# Substitutions in a nanobody against a bacterial YCII-related protein

The target was a bacterial YCII-related domain-containing protein.

Target sequence: MRIICLLLLGTFLATPGFAQGNSVAGQEEPLPLPTEWETYYVMLIRPGPVVEWQNEALQELMNDHIQYQLRLQADGRAIAAGGVAPDSTAAAPLVGFTLLRASSLEEAKLWAEADPAVAAGRFSAEVRTWYVPAGRLSRRD

Starting nanobody sequence: QVQLVESGGGLVQAGGSLRLSCAASGSDSSINIIGWYRQAPGKQRELVAAIIRRDRLYYADSVKGRFTLSRDNAKNTVYLQMNSLKPEDTAVYYCNVEGRGRYWGQGTQVTVSS

Computed backbone of the complex, before any changes:
């Protein structure tokens, strides 16, 4: 049986903006420490426990998974989602990454568990809290 | 397509109870979330309670022990029993179902007076 490796090549565009108009000369000055933090959640996707699939069933499941990930982005629950090239030396390689904007870790875990591929056992998902200085990520509004 | 109709909201004094109902019609091939969100004026919509994968229950910390989620498969209906209501439970409550699509009801107002 062939294991289909999901590789979603996403471009993450991070354009850091530096404030102008405060008298910060551009010469090796320390940057100010963050005073405010935002909380995000990282959905880490790995191969799951179910490894045998009929070809058409797997293709339909992968389409449903992709649609779910796209909907998370379209409705603002996810900032970005994409495939990760697997590390061939790892026993359970990371194969996907989704950056979630949830109100709590529990809500983020619920969204991860509701992914059709996670629900069916094709993937497993781990959700971790990620703290980021405020204003560093693009918002979908 | 799935259509959702909420009912059972209203005005109640603090300490009282309400039972919200969500009747579902239509179909979706891959329903994985059935639950309730709420939105108070000026606040973001928040998840209150959900059934995931038919049998896992989630409750927000603010409602644990007071709210109970259940369903009647014969009537295709999900219930939220809300006991020991507090003024901070005042919100519009929305039924939510997610499968291949994401579906919302029109909402039902719950107002808890002190």
């Amino acid at each position: 049986m062939r294991i289909i490796c999901l590789l979603l090549l996403g471009t993450f565009l991070a354009t850091p903006g530096f404030a102008q108009g405060n008298s910060v000369a551009g010469q090796e000055e320390p940057l100010p420490l963050p005073t405010e933090w935002e909380t995000y959640y990282v959905m880490l996707i790995r191969p799951g426990p179910v490894v045998e699939w009929q070809n058409e069933a797997l293709q339909e499941l992968m389409n449903d998974h992709i649609q779910y990930q796209l909907r998370l982005q379209a409705d603002g629950r996810a900032i970005a989602a994409g495939g990760v090239a697997p590390d061939s030396t790892a026993a359970a390689p990371l194969v996907g990454f989704t950056l979630l904007r949830a109100s709590s870790l529990e809500e983020a875990k619920l969204w991860a568990e509701a992914d059709p591929a996670v629900a069916a056992g094709r993937f497993s998902a781990e959700v971790r809290t990620w703290y980021v200085p405020a204003g560093r990520l693009s918002r979908r509004d | 397509q799935v259509q959702l109709v909420e009912s059972g909201g209203g005005l109640v004094q603090a300490g009282g109870s309400l039972r919200l109902s969500c009747a579902a019609s239509g179909s979706d091939s891959s329903i994985n979330i059935i639950g309730w969100y709420r939105q108070a004026p000026g606040k973001q919509r928040e998840l209150v309670a959900a059934i995931i994968r038919r049998d896992r229950l989630y409750y927000a910390d603010s409602v644990k022990g007071r709210f109970t989620l259940s369903r009647d498969n014969a009537k295709n209906t999900v219930y939220l029993q809300m006991n020991s209501l507090k003024p901070e439970d005042t919100a519009v409550y929305y039924c939510n179902v997610e499968g291949r699509g994401r579906y919302w009801g029109q909402g039902t107002q719950v107002t808890v007076s002190s």

All structures and binding outcomes reported here were computed rather than measured.

## CDR3 and CDR2

The first variant carried Arg100Pro in the binder's CDR3 (residues are numbered sequentially along each chain). Arg100 formed salt bridges with target Glu60 and Asp64, and its backbone hydrogen-bonded to target Arg71. Against the starting design, Arg100Pro was predicted to bind more weakly. No reliable pose emerged, so contacts could not explain the result, although proline may have restricted the shape of the loop.

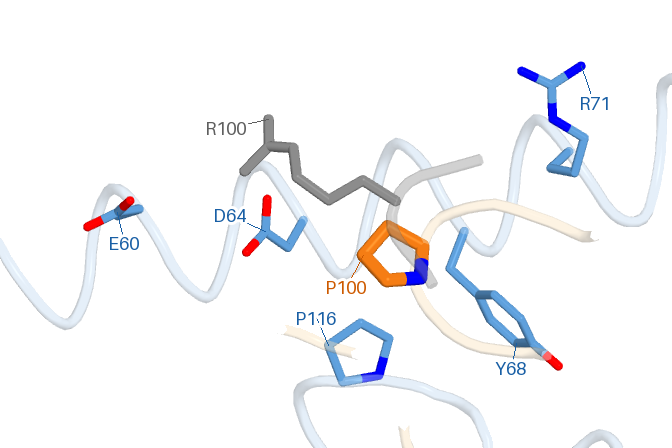
Arg100Pro is shown with the old side chain in gray, the new one in orange, and target Glu60, Asp64, Tyr68, Arg71 and Pro116 in blue. Only one of the repeated predictions is pictured each time, with dashes for its possible hydrogen bonds; the discussion ignores those that don't recur across predictions.

Tyr58His altered a CDR2 residue that lay against target Glu106 and Leu110. All told, this variant bound more weakly in the model than the starting design. Histidine touched Glu106 but not Leu110, and binder Glu98 lost its salt bridge to target Arg71. The smaller, polar ring probably still took up room while giving up useful hydrophobic contact.

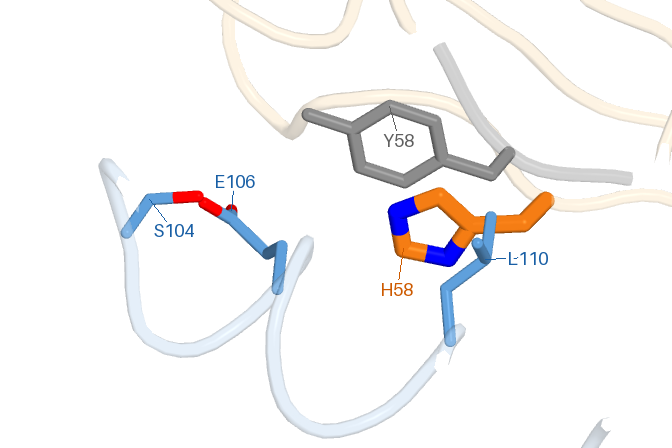
Tyr58His is shown with target Ser104, Glu106 and Leu110.

Tyr58Ala removed the same ring from beside Glu106 and Leu110 altogether. With this substitution, predicted binding improved, and the variant became the best design so far. Alanine made no persistent contact, but binder framework residue Tyr37 now met target Glu107 and hydrogen-bonded to target Trp111. Clearing the ring may have let the framework settle closer to the target helix.

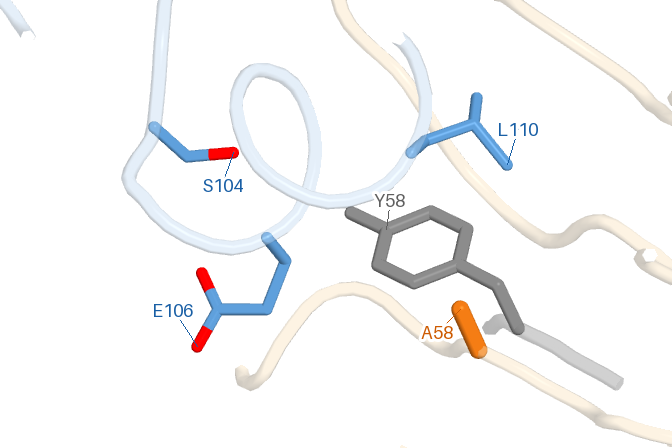
Tyr58Ala is shown with target Ser104, Glu106 and Leu110.

On that background, Ile52Thr changed a CDR2 side chain resting on target Leu110 and Glu113. Compared with the best design so far, predicted binding was stronger, and the substitution was kept. Threonine preserved both contacts and added a hydrogen bond to Glu113. It likely suited this boundary between leucine and glutamate because it offers both a methyl group and a hydroxyl.

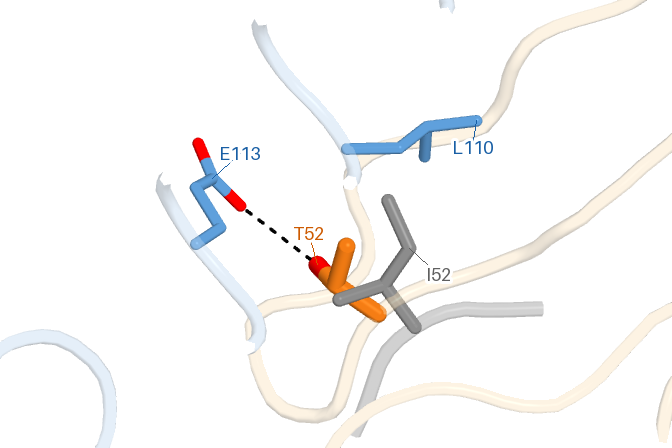
Ile52Thr is shown with target Leu110 and Glu113.

## CDR3 and CDR1

Arg100Trp placed a large aromatic group where the binder's arginine paired with target Glu60 and Asp64. Overall, the variant was computed to bind more weakly than the best design so far. Tryptophan touched Asp64 and kept the backbone bond to target Arg71, but the salt bridges disappeared, as did the hydrogen bond from binder Thr52 to target Glu113. The bulky ring was probably a poor match for this charged surface.

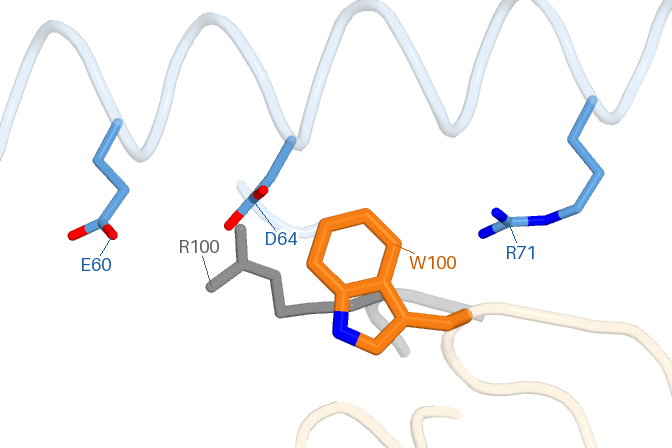
Arg100Trp is shown with target Glu60, Asp64 and Arg71.

In CDR1, Asn32Gln lengthened a side chain that hydrogen-bonded to the backbone of target Ala114 and touched both Ala114 and Ala119. With Asn32Gln, predicted binding held steady, and the substitution was not retained. Glutamine kept only the packing against Ala114, which suggested that the hydrogen bond contributed little.

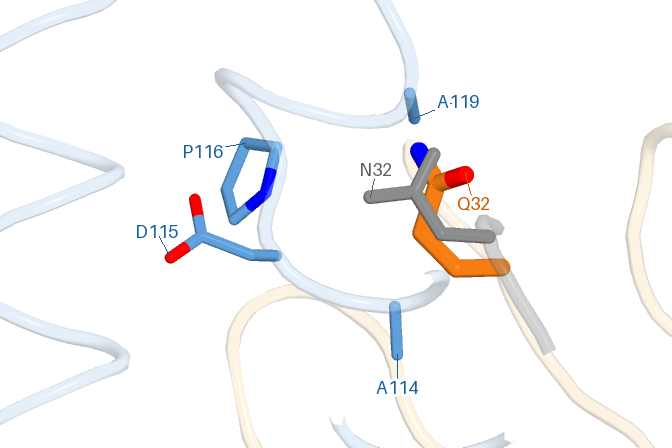
Asn32Gln is shown with target Ala114, Asp115, Pro116 and Ala119.

Arg100Phe exchanged the arginine facing target Glu60 and Asp64 for a wholly nonpolar ring. Relative to the best design so far, modelled binding was weaker. Only the backbone bond to target Arg71 remained at this position, and binder Thr52 and Arg56 lost contact with target Leu110. Like tryptophan, phenylalanine seemed ill suited to these polar surroundings.

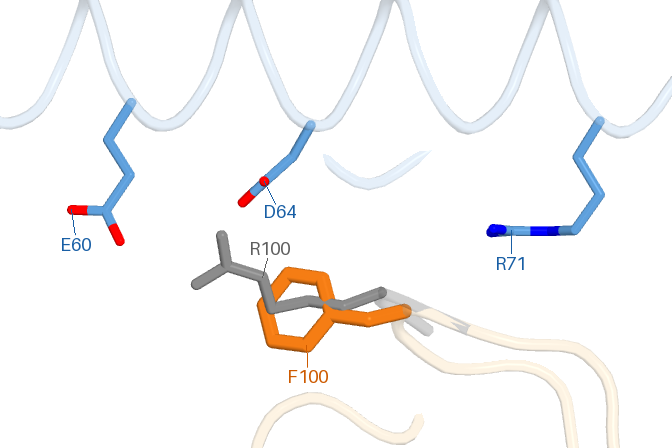
Arg100Phe is shown with target Glu60, Asp64 and Arg71.

Ile33Met replaced a branched CDR1 residue that sat against target Leu110 and Ala114. On balance, the variant was predicted to bind more strongly, and it became the best design so far. Methionine contacted target Leu110 and Trp111, while binder Glu98 picked up contact with Ala114. A longer, more flexible chain presumably reached further across the hydrophobic face of the helix.

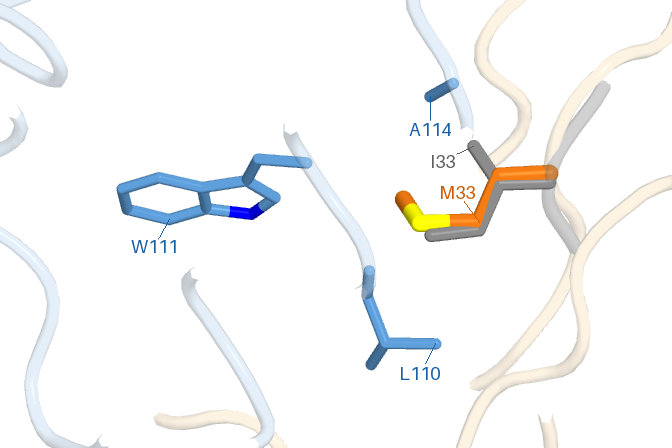
Ile33Met is shown with target Leu110, Trp111 and Ala114.

Gly99Asp added an acidic side chain to a CDR3 residue whose backbone hydrogen-bonded to target Arg71. With aspartate, computed binding was essentially unchanged, so glycine stayed. The backbone bond persisted and the new side chain found no target partner, a plausible reason for its lack of effect.

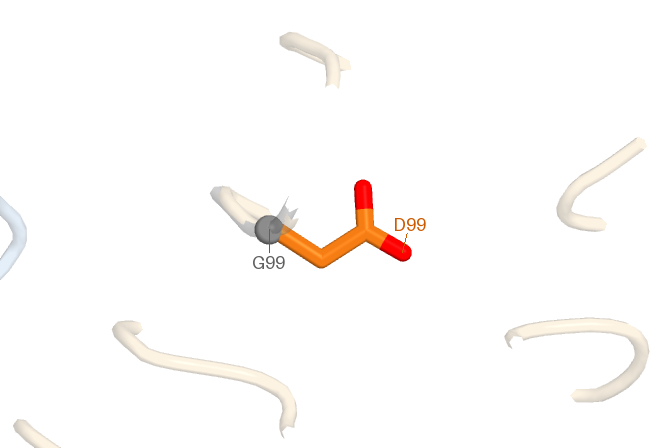
Gly99Asp is shown with no target residue near enough to be drawn.

## The Leu110 patch and the interface margins

Ala50Val enlarged a small CDR2 residue in contact with target Leu110. Set against the best design so far, predicted binding was far weaker. Valine still touched Leu110, but binder Leu47 no longer did, and binder Arg56 lost its packing against target Lys109. The extra methyl groups may have wedged apart closely fitted surfaces.

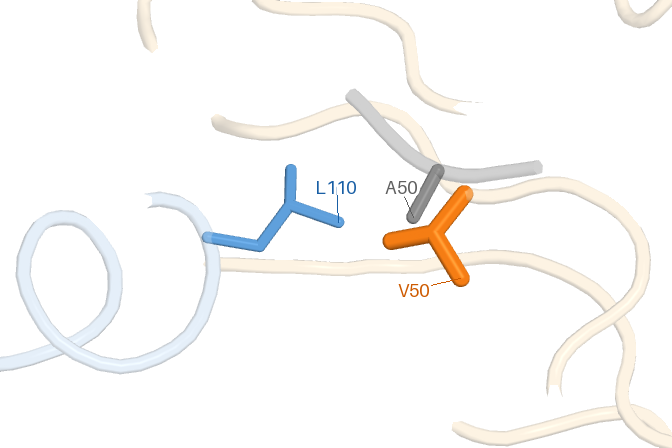
Ala50Val is shown with target Leu110.

Asn32Thr changed the CDR1 residue beside target Ala114 and Ala119. All told, the variant was expected to bind no differently from the best design so far, and it was set aside. Threonine kept those contacts, including the hydrogen bond to the Ala114 backbone, and also reached target Pro116. Extra packing here apparently added little.

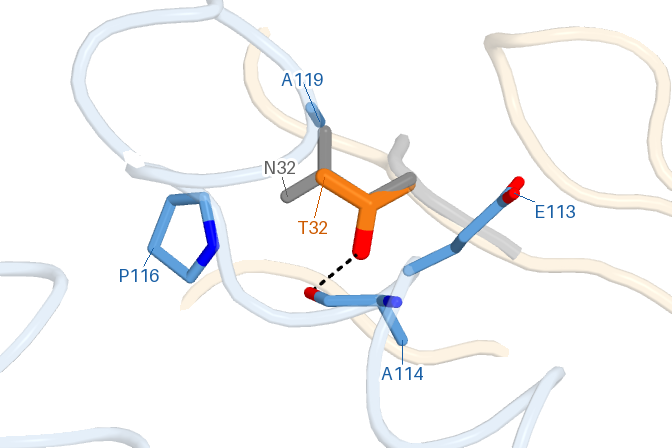
Asn32Thr is shown with target Glu113, Ala114, Pro116 and Ala119.

Arg100Glu reversed the charge of the binder residue that, at this stage, paired with target Asp64 and bonded through its backbone to target Arg71. With Arg100Glu, modelled binding stayed about level, and arginine was retained. Glutamate kept only the backbone bond, so the salt bridge appeared dispensable in this background. The earlier losses may therefore have reflected rigid or bulky rings more than the missing positive charge.

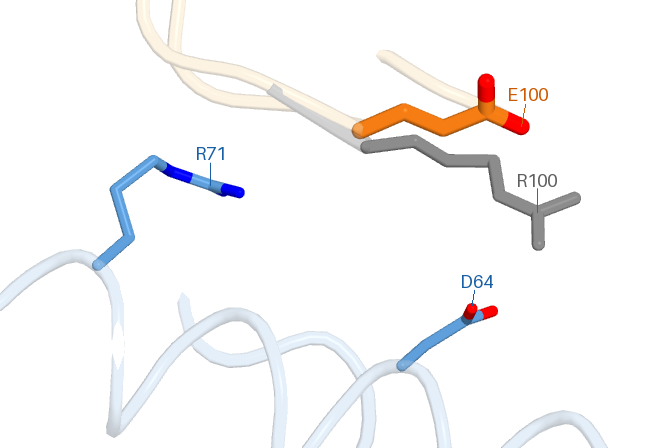
Arg100Glu is shown with target Asp64 and Arg71.

Arg53Gly removed a CDR2 side chain that leaned on target Ala119. Overall, the variant was predicted to bind about as well as the best design so far, and it was not adopted. Glycine had no lasting contact with the target, implying that the arginine's contact was peripheral.

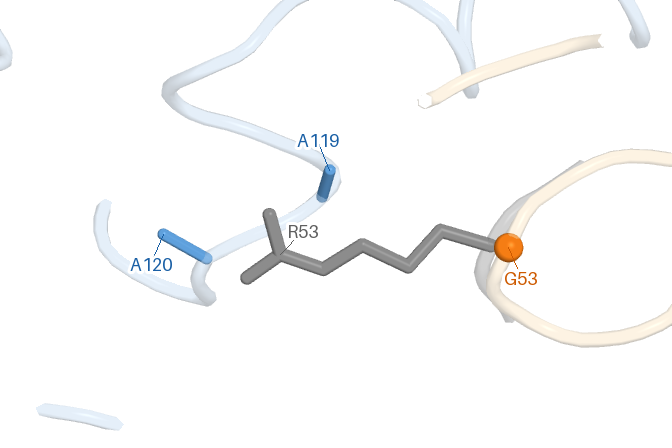
Arg53Gly is shown with target Ala119 and Ala120.

Ala50Trp introduced an indole ring where the binder's alanine met target Leu110. Compared with the best design so far, computed binding was much weaker. Tryptophan touched target Lys109, Leu110 and Glu113, but binder Thr52 lost its Leu110 contact and its hydrogen bond to Glu113, and binder Arg54 lost its bond to the backbone of target Ala119. As with valine, added bulk seemed to displace neighbouring interactions.

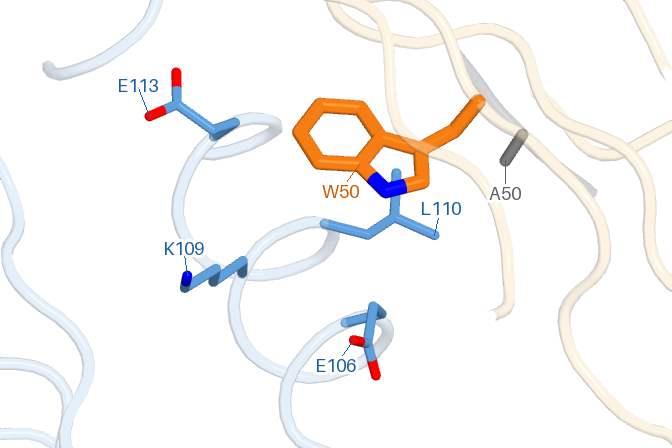
Ala50Trp is shown with target Glu106, Lys109, Leu110 and Glu113.

Asn32Leu put a nonpolar side chain in place of the binder amide that bonded to target Ala114 and touched Ala119. With leucine, predicted binding remained about the same, and asparagine was kept. Leucine lay against target Ala114 and Pro116 without a hydrogen bond, again suggesting a tolerant position.

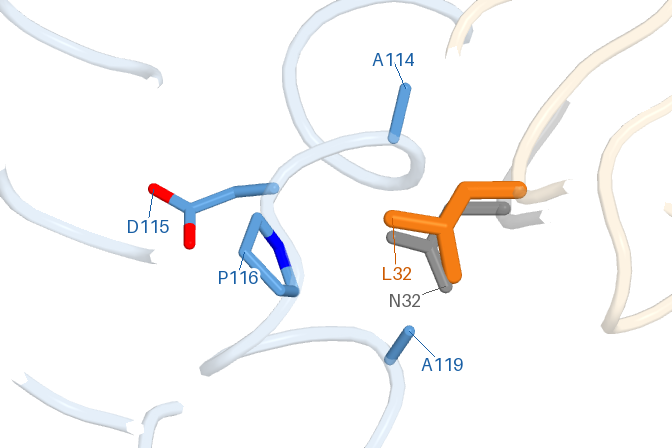
Asn32Leu is shown with target Ala114, Asp115, Pro116 and Ala119.

## The interface as a whole

The best design overall combined Ile33Met, Ile52Thr and Tyr58Ala. It was predicted to bind far more strongly than the starting nanobody, with a confidently modelled interface.

Final nanobody sequence: QVQLVESGGGLVQAGGSLRLSCAASGSDSSINMIGWYRQAPGKQRELVAAITRRDRLAYADSVKGRFTLSRDNAKNTVYLQMNSLKPEDTAVYYCNVEGRGRYWGQGTQVTVSS

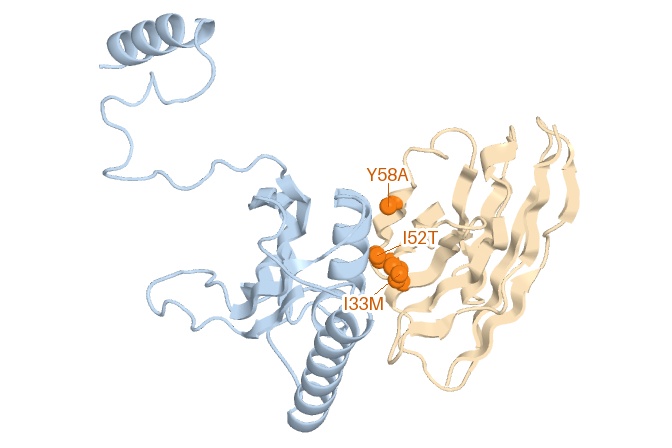
The final complex is shown with the target in pale blue, the binder in pale orange and the substituted side chains as orange spheres.

The predictions favored a close fit around target Leu110, which was contacted by binder Met33, Leu47, Ala50, Thr52, Arg56 and, in the final model, Ala58. The preferred side chains were a flexible hydrophobic one at binder position 33, a small hydrogen-bond donor at 52, and alanine at both 50 and 58. In this arrangement, binder Tyr37 hydrogen-bonded to target Glu107 and Trp111.

CDR3 covered a charged patch, where the backbone at positions 99 and 100 bonded to target Arg71. Binder Glu98 paired with target Arg71 and Arg77, and binder Arg102 with target Asp75, although neither position was varied. Position 100 was best served by a flexible polar side chain, with either charge accepted in the final background, while positions 32, 53 and 99 tolerated the substitutions tried without benefit. Above all, the predictions argued against added bulk at position 50, and also against histidine or tyrosine at 58 and proline or aromatic residues at 100.